The target was the acyl-CoA-binding protein homolog from Opiinae.

Target sequence: MSLDQDFLKAAESVRNLAKRLLEVDALEFYALYKQATFGDINIERSSAKDHPAKAKWDQWNKKKGMSKDDAKKAYISFVNSTLPKYK

Starting nanobody, numbered sequentially along the chain: QVQLQESGGGLVQAGGSLRLSCTASGRTSNIEAMGWFRQAPGKEREFVATVSWSGGSTDYADSVKGRFTISRDNAKNTVYLQMNSLKPEDTAVYYCAASDYRGIFRASLMDYWGQGTQVTVSS

In silico complex, binder last:
């Protein structure tokens, strides 16, 4: 299976646990997914108007410099290490 | 940018039905999931239903399972929420939401929001 297929399959596996994820884990999944699909964050922090939007911006910004392929690998790794604690 | 426009809200008696629609416009090619949240007065916005774009997988809040059905029309970039057996507790502003990532459909992580449509269920 290709890296892209593995990445998307990993993202789908998170869906069943989405309601139970701690916010810190949910933000990390979000940031790695955004880095994997769009690359470095390309919007200004000032355009984030509330606390949830600023938190999303800050977490994505921490991934700056990571290649899209590396972010996909990191996402898959994070899924594999994280989902067992929510069984 | 993606814009979301809801329609179909209104006043209905308990036990009745409503169908909500939400149409996405703009840069819609990146949408991975769409769905609905609701907010009653004095309460936090809560998840109602979602459908994934590529696989059509659905999920529902326990409080609406069996009564509400989410569906999609990808050609029209539209999702529908069929709400049956409505209760006064379903009274809320219903918000369409969309994300350009998959896996997590949570209010704090949505990329795009509609303006909301009022649903009022009278006893």
């Amino acid at each position: 299976m290709s890296l892209d297929q593995d990445f998307l399959k990993a993202a789908e596996s998170v869906r069943n646990l989405a309601k139970r994820l701690l916010e810190v884990d949910a933000l990390e999944f979000y940031a790695l997914y955004k880095q994997a699909t769009f690359g470095d964050i390309n919007i200004e922090r000032s355009s984030a108007k509330d606390h949830p939007a600023k938190a999303k911006w800050d977490q994505w910004n921490k991934k700056k410099g990571m290649s899209k392929d590396d972010a996909k690998k990191a996402y898959i790794s994070f899924v594999n290490s994280t989902l067992p604690k929510y069984k | 940018q993606v814009q979301l426009q809801e329609s179909g809200g209104g006043l209905v008696q308990a036990g009745g039905s409503l169908r909500l629609s939400c149409t996405a416009s703009g840069r819609t090619s990146n949408i991975e999931a769409m769905g609905w949240f609701r907010q009653a007065p004095g309460k936090e916005r809560e998840f109602v239903a979602t459908v994934s774009w590529s696989g059509g997988s659905t999920d529902y809040a326990d409080s609406v399972k069996g009564r509400f059905t989410i569906s999609r029309d990808n050609a029209k970039n539209t999702v529908y929420l069929q709400m049956n057996s409505l209760k006064p507790e379903d009274t809320a502003v219903y918000y369409c939401a969309a994300s350009d990532y998959r896996g997590i459909f949570r209010a704090s992580l949505m990329d795009y929001w509609g303006q909301g449509t009022q649903v009022t269920v009278s006893s």

However plausible they may seem, all the structures and binding effects here were computed, not measured.

## Step 1: F105I

The substitution F105I, in the nanobody's CDR3 loop, ranked lower than the starting design and was dropped. Phe105 had made no lasting contact with the target, and isoleucine only grazed target Ala18. Nearby, binder Arg102 lost its packing against target Ala11, so the change may have disturbed how the loop sat.

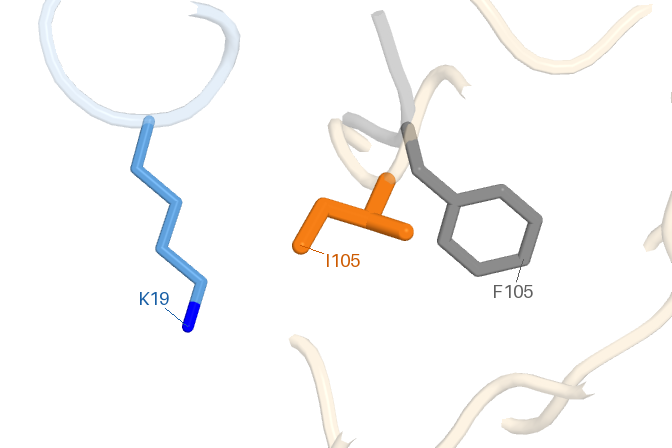
F105I near target Lys19, with the old side chain in gray, the new one in orange and the target in blue. Dashes in these pictures mark polar contacts in a single prediction; the text counts only contacts that most of the models share.

## Step 2: T58Y, Y101R, R102K, F105L

Combining T58Y in CDR2 with Y101R, R102K and F105L in CDR3 was predicted to diminish binding sharply, and the starting design stayed. No reliable complex emerged. Binder Tyr101 had rested against target Tyr30 and Tyr33, and binder Arg102 against Leu8, Ala11 and Tyr33, while positions 58 and 105 had lacked stable contacts. A charge at 101 may have suited those aromatic neighbors poorly, but no single substitution could be blamed.

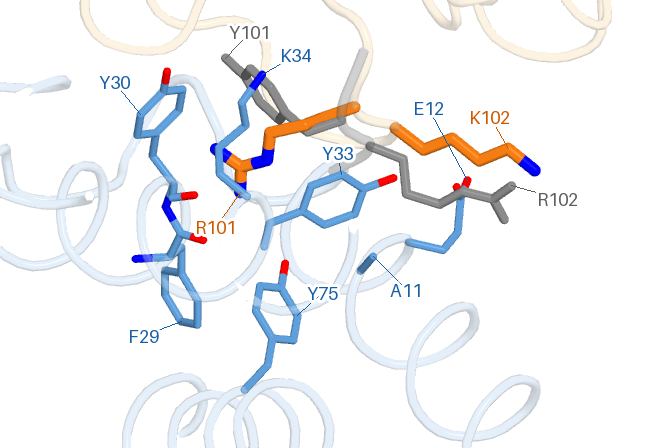
R102K and Y101R among target Ala11, Glu12, Tyr30 and Tyr33.

## Step 3: D100E, R106L

With D100E and R106L in CDR3, the nanobody was a poorer predicted binder, and neither was kept. Its placement became uncertain. Binder Asp100 had formed a salt bridge with target Lys34 and packed against Phe38. Binder Arg106 had paired with target Glu23 and hydrogen-bonded to the backbone of Ala18 and Leu21. Glutamate preserved the charge at 100, whereas leucine could supply none of arginine's polar contacts, making it the likelier cause.

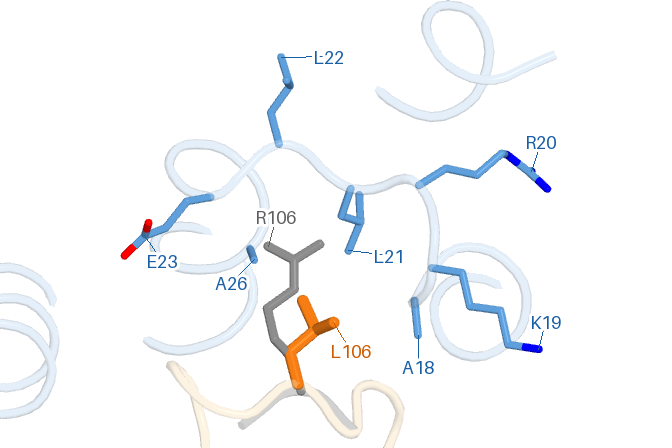
R106L beside target Ala18, Leu21 and Glu23.

## Step 4: E32I, D100Q

E32I in CDR1 and D100Q in CDR3 together ranked lower and were set aside. The model could not place this variant with confidence. Binder Glu32 had only brushed target Tyr33, but neutral glutamine at 100 removed the charge that had paired with target Lys34, a possible reason for the decline.

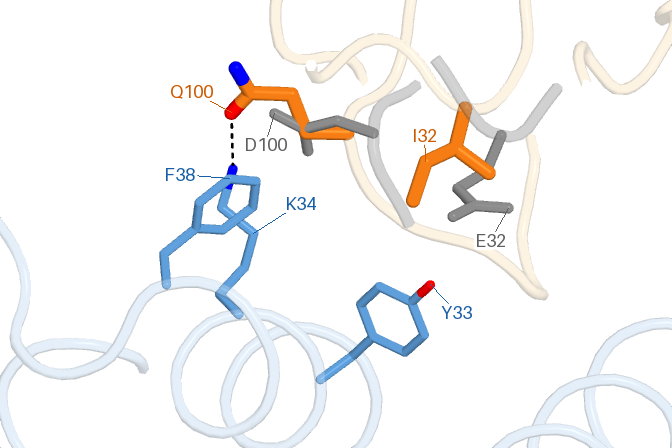
D100Q and E32I near target Tyr33, Lys34 and Phe38.

## Step 5: L109Y

The CDR3 substitution L109Y made a poorer predicted binder, leaving the starting design ahead. Leucine had nestled against target Ala26, Tyr30 and Lys56. Tyrosine kept those contacts and added hydrogen bonds to Glu23 and the Leu27 backbone, and binder Arg102 and Ser108 also found new partners. However, binder Asp59 lost its salt bridge to target Lys19, and binder Ile104 slipped off Val14 and Ala18. The larger ring seemed to gain locally at the expense of the fit elsewhere.

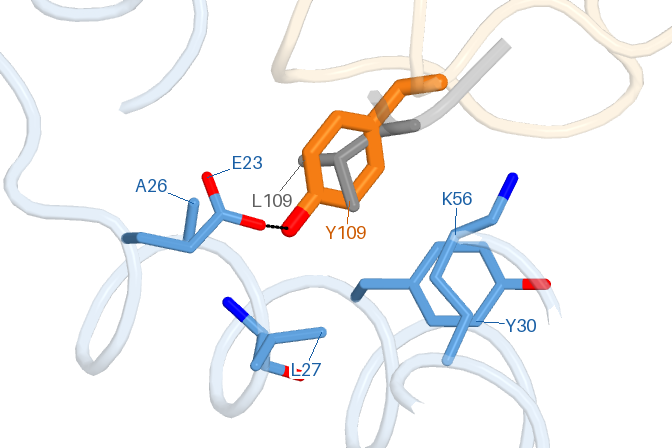
L109Y among target Glu23, Ala26, Leu27, Tyr30 and Lys56.

## Step 6: N30M, D59A, F105N, L109K

N30M, D59A, F105N and L109K, spread over all three CDRs, ranked far lower and were discarded. No dependable arrangement was found. Binder Asn30 had lain against target Phe38, alanine at 59 could not bridge to target Lys19, and lysine at 109 brought a positive charge to the site beside target Lys56. Any of these, or the change at 105, might have contributed.

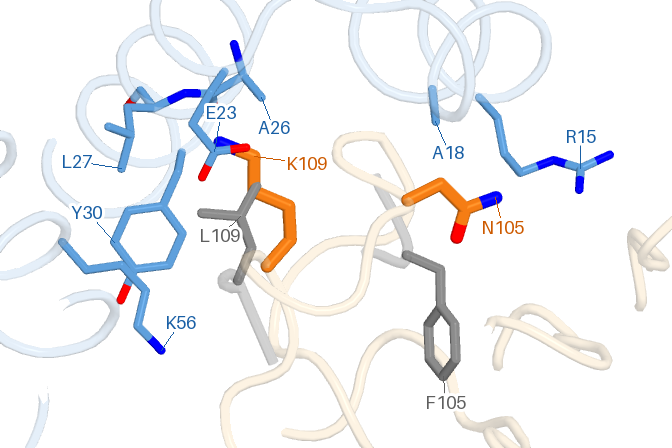
L109K and F105N laid onto the earlier pose, near target Ala18, Ala26, Tyr30 and Lys56.

## Step 7: Y101F, R102Y

The neighboring CDR3 substitutions Y101F and R102Y were predicted to boost binding greatly, and this became the best design so far. Phenylalanine at 101, lacking tyrosine's hydroxyl, kept target Tyr30 and Tyr33 and also reached Phe29. Tyrosine at 102 gave up Leu8 but held Ala11 and Tyr33, while packing against and hydrogen-bonding to Glu12 and Arg15. Binder Glu32 also gained a hydrogen bond to target Tyr33. Both new side chains plausibly suited their surroundings, though their shares of the gain could not be separated.

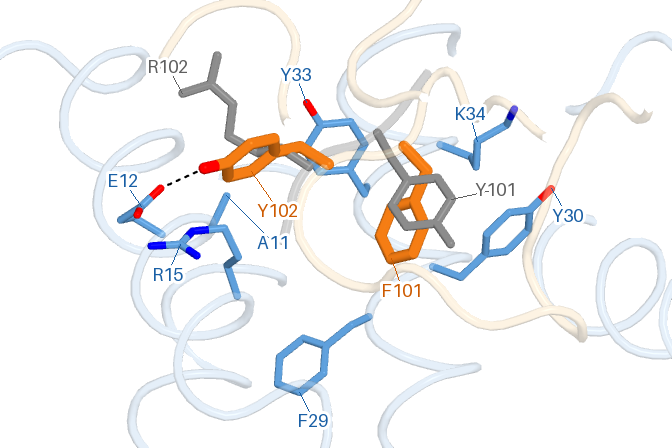
R102Y and Y101F with target Glu12, Arg15, Phe29, Tyr30 and Tyr33.

## Step 8: F101I

F101I ranked higher than the best design so far and took its place. Isoleucine let go of target Phe29, stayed against Tyr30 and Tyr33, and added packing against Lys34. Position 101 therefore did not need a ring, and a compact, branched hydrocarbon may simply have fitted this stretch of helix more closely.

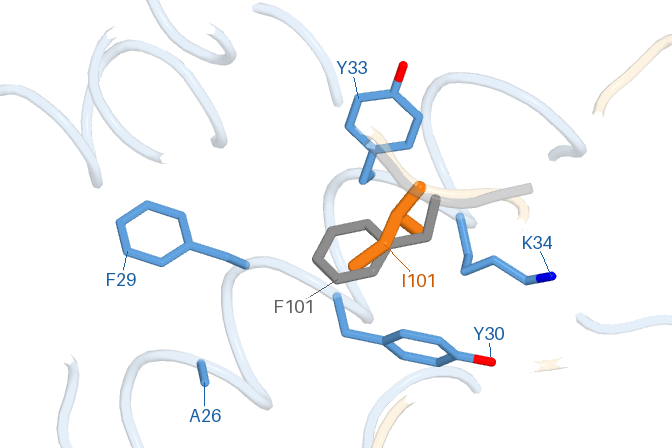
F101I against target Phe29, Tyr30, Tyr33 and Lys34.

## Step 9: R106L

On its own, R106L was predicted to diminish binding severely, so arginine stayed. Binder Arg106 had combined a salt bridge to target Glu23, hydrogen bonds to the Ala18 and Leu21 backbone, and packing against Leu21 and Ala26. Leucine merely skimmed Ala18 and Ala26. The site, where a target helix gives way to a loop, appeared to need a long, positively charged hydrogen-bond donor.

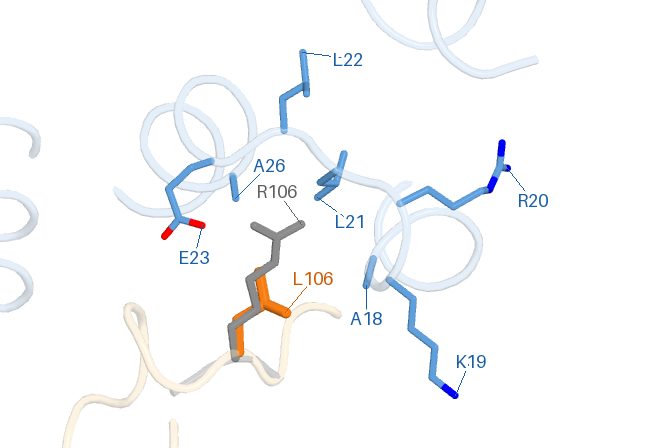
R106L near target Ala18, Leu21, Glu23 and Ala26.

## Step 10: S108Q, L109Y

A much poorer predicted binder came from S108Q with L109Y in CDR3, and both were dropped. Glutamine retained serine's hydrogen bond to target Glu23 and added one from its backbone to Lys56. Tyrosine kept leucine's contacts, touched Glu23 and again bonded to the Leu27 backbone. Yet binder Ile104 lost target Phe29, and binder Arg106 lost Ala26. As in step 5, extra bulk here coincided with lost packing at 104, suggesting a displaced loop.

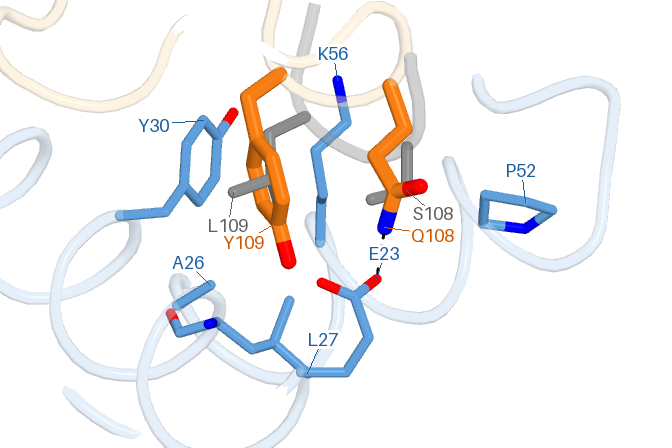
L109Y and S108Q beside target Glu23, Leu27, Tyr30 and Lys56.

## Step 11: D59Y, L109I

D59Y in CDR2 with L109I in CDR3 ranked far lower, and the step 8 design remained. Tyrosine at 59 traded the salt bridge with target Lys19 for packing against Arg15. Isoleucine at 109 kept target Ala26 and Tyr30 but no longer packed against Leu27 or Lys56, although its backbone bonded to Lys56. Binder Glu32 also lost its bond to target Tyr33. The missing charge pair and the altered branching could both have mattered.

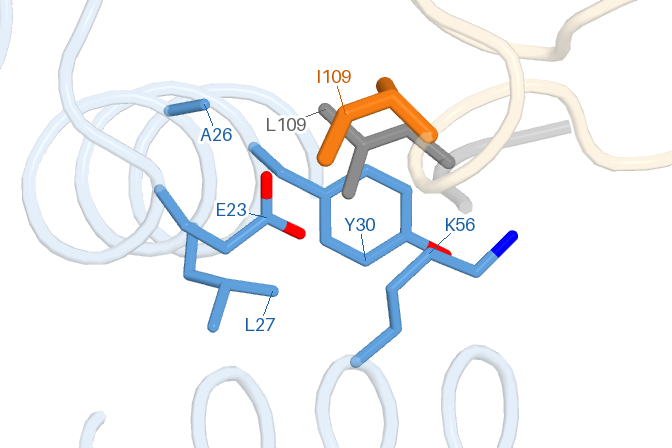
L109I among target Ala26, Leu27, Tyr30 and Lys56.

## Step 12: D59R, I101L, Y102L, R106N

Together, D59R, I101L, Y102L and R106N were predicted to diminish binding strongly and were not retained. The nanobody shifted on the target. Arginine at 59 lay against target Ala18 instead of pairing with Lys19, and leucine at 101 exchanged Tyr33 and Lys34 for Lys56. Leucine at 102 could not hydrogen-bond to Glu12 or Arg15, and asparagine at 106 kept only the bond to the Leu21 backbone. New contacts with target Asn16 and Tyr30 apparently did not compensate, and packing against Phe38 disappeared too.

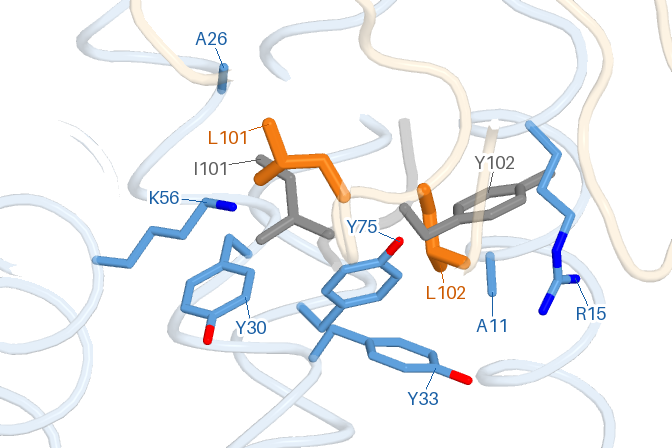
Y102L and I101L near target Ala11, Arg15, Tyr30 and Tyr33, with the old binder laid onto the new pose.

## Step 13: E32R, D100E, Y102R, D111E

E32R in CDR1, with D100E, Y102R and D111E in CDR3, gave a better predicted binder, which became the best design so far. Arginine at 32 kept the hydrogen bond to target Tyr33 and also packed against it. Both longer acids, at 100 and 111, preserved salt bridges to target Lys34, and Glu111 added packing to its hydrogen bond with Tyr30. The restored Arg102 gave up Arg15 but regained Leu8, formed a salt bridge with Glu12 and bonded to Tyr33. Binder Leu109 lost target Leu27. Longer side chains may have covered the target's tyrosines better, though no substitution could be credited alone.

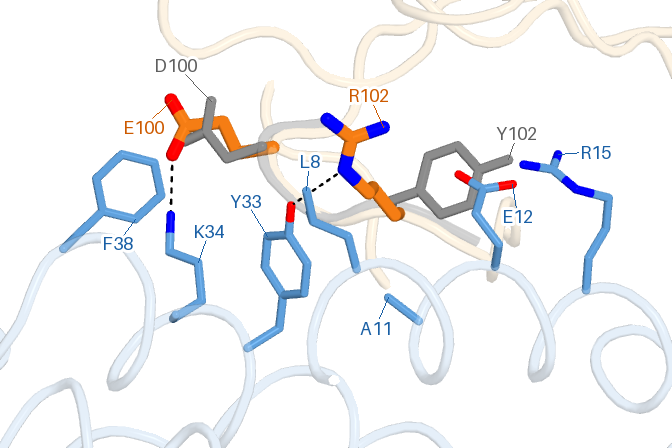
Y102R and D100E with target Leu8, Glu12, Tyr33, Lys34 and Phe38.

## Step 14: I104K

The CDR3 substitution I104K ranked far below the best design so far and was rejected. Isoleucine had sat among target Val14, Ala18, Leu21 and Phe29, and with lysine the model found no trustworthy complex. Burying a charge among these nonpolar side chains was probably too costly.

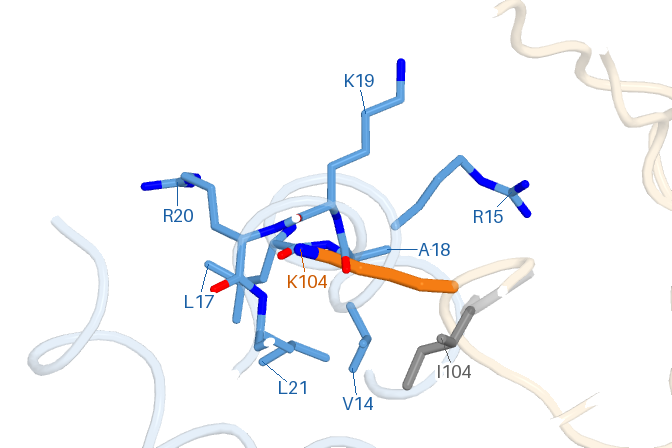
I104K laid onto the earlier pose, near target Val14, Ala18 and Leu21.

## Step 15: R32Q, G56T, I101Y, R102P

R32Q, G56T, I101Y and R102P yielded a far poorer predicted binder, so the step 13 design stood. Glutamine at 32 scarcely reached target Tyr33, and position 56 in CDR2 still had no stable contact. Tyrosine at 101 lost Lys34 but gained Phe29 and a hydrogen bond to Tyr75. Proline at 102 touched Tyr33 and bonded to Arg15 through its backbone, but surrendered Leu8, Ala11 and the Glu12 salt bridge. The losses at 32 and 102 may have outweighed the gains.

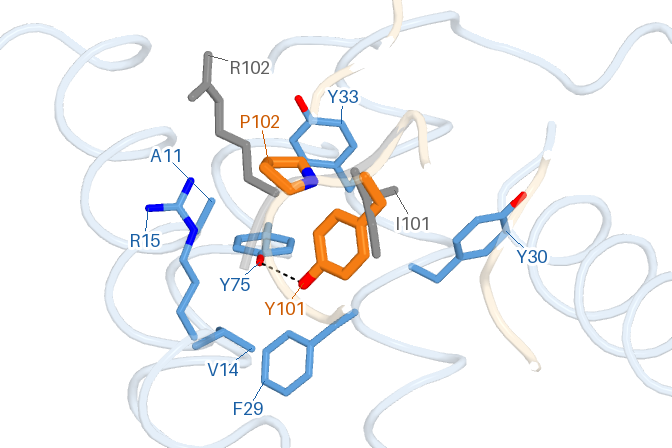
I101Y and R102P among target Arg15, Phe29, Tyr33 and Tyr75.

## Step 16: S52A, R102K, G103D, L109P

Predicted binding diminished steeply with S52A, R102K, G103D and L109P, and none was carried forward. The binding geometry was unresolved. Alanine at 52 in CDR2 lacked serine's hydroxyl for bonding to target Arg15, and lysine at 102 offered fewer hydrogen-bonding options than arginine. Binder Gly103 had lain close to target Ala11, Val14, Arg15 and Ala18, perhaps leaving no room for aspartate. Proline at 109 could have bent the loop as well as removing leucine's packing.

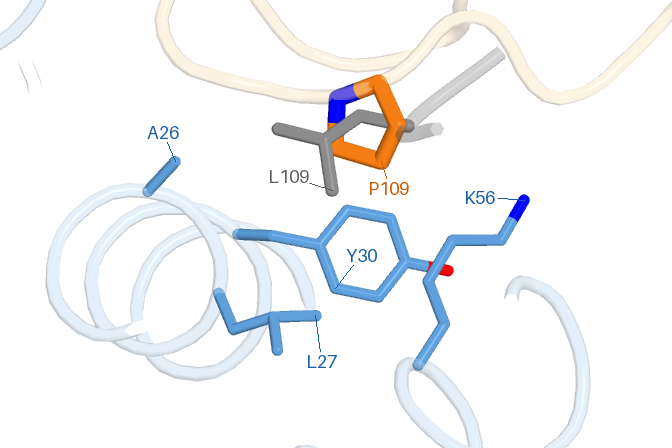
L109P laid onto the earlier pose, beside target Ala26, Tyr30 and Lys56.

## Step 17: R32E, S52D, G103D, S108T

The set R32E, S52D, G103D and S108T ranked much lower and was not kept. Its position on the target was uncertain. The substitutions put at risk the hydrogen bonds from binder Ser52 to target Arg15 and from binder Ser108 to target Glu23, along with Arg32's packing against Tyr33. G103D was shared with step 16, which raised suspicion of crowding without isolating it.

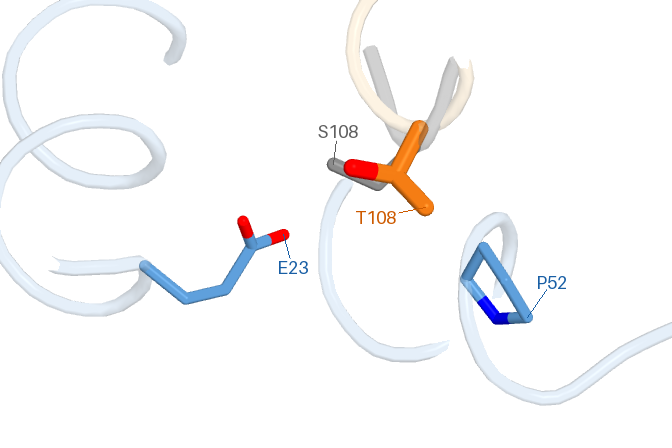
S108T laid onto the earlier pose, near target Glu23 and Pro52.

## What this target wants

The best design overall came from step 13. It ranked far higher than the start and had a confidently predicted interface, differing by E32R, D100E, Y101I and D111E.

Final nanobody: QVQLQESGGGLVQAGGSLRLSCTASGRTSNIRAMGWFRQAPGKEREFVATVSWSGGSTDYADSVKGRFTISRDNAKNTVYLQMNSLKPEDTAVYYCAASEIRGIFRASLMEYWGQGTQVTVSS

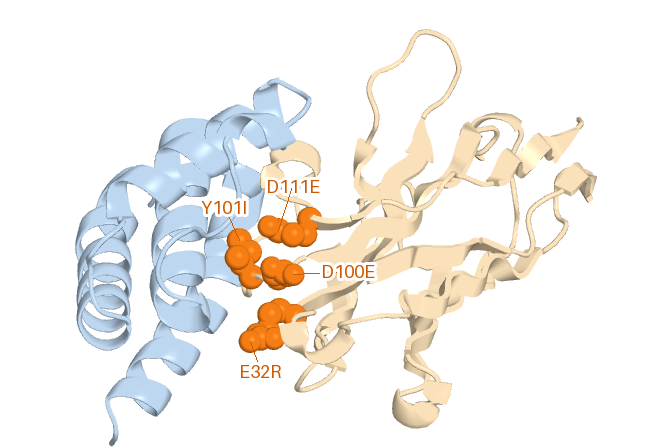
The whole final complex, with the target in pale blue, the binder in pale orange and the side chains that differ from the start as orange spheres.

The predictions favored an interface carried mainly by CDR3, with nonpolar side chains of the right shape. Binder Ile104 covered target Val14, Ala18, Leu21 and Phe29, Ile101 lay against Tyr30, Tyr33 and Lys34, and Leu109 met Ala26, Tyr30 and Lys56.

Around these, the favored designs matched the target's charges: binder Arg106 with Glu23 and the nearby backbone, acids at 100 and 111 with Lys34, and Asp59 with Lys19. Position 102 did well with arginine or tyrosine, both able to pack against target Tyr33 and bond to Glu12. Binder Arg32, Ser52 and Ser108 added hydrogen bonds to target Tyr33, Arg15 and Glu23, respectively.

The clearest predicted penalties came from lysine at 104 and leucine at 106, with milder ones for tyrosine at 109 and isoleucine at 105. Evidence from combined substitutions also argued, less firmly, against removing the acid at 59 or 100 and against replacing Gly103 with aspartate. Extra local contacts were not favored when they came with a loss of packing elsewhere in the loop.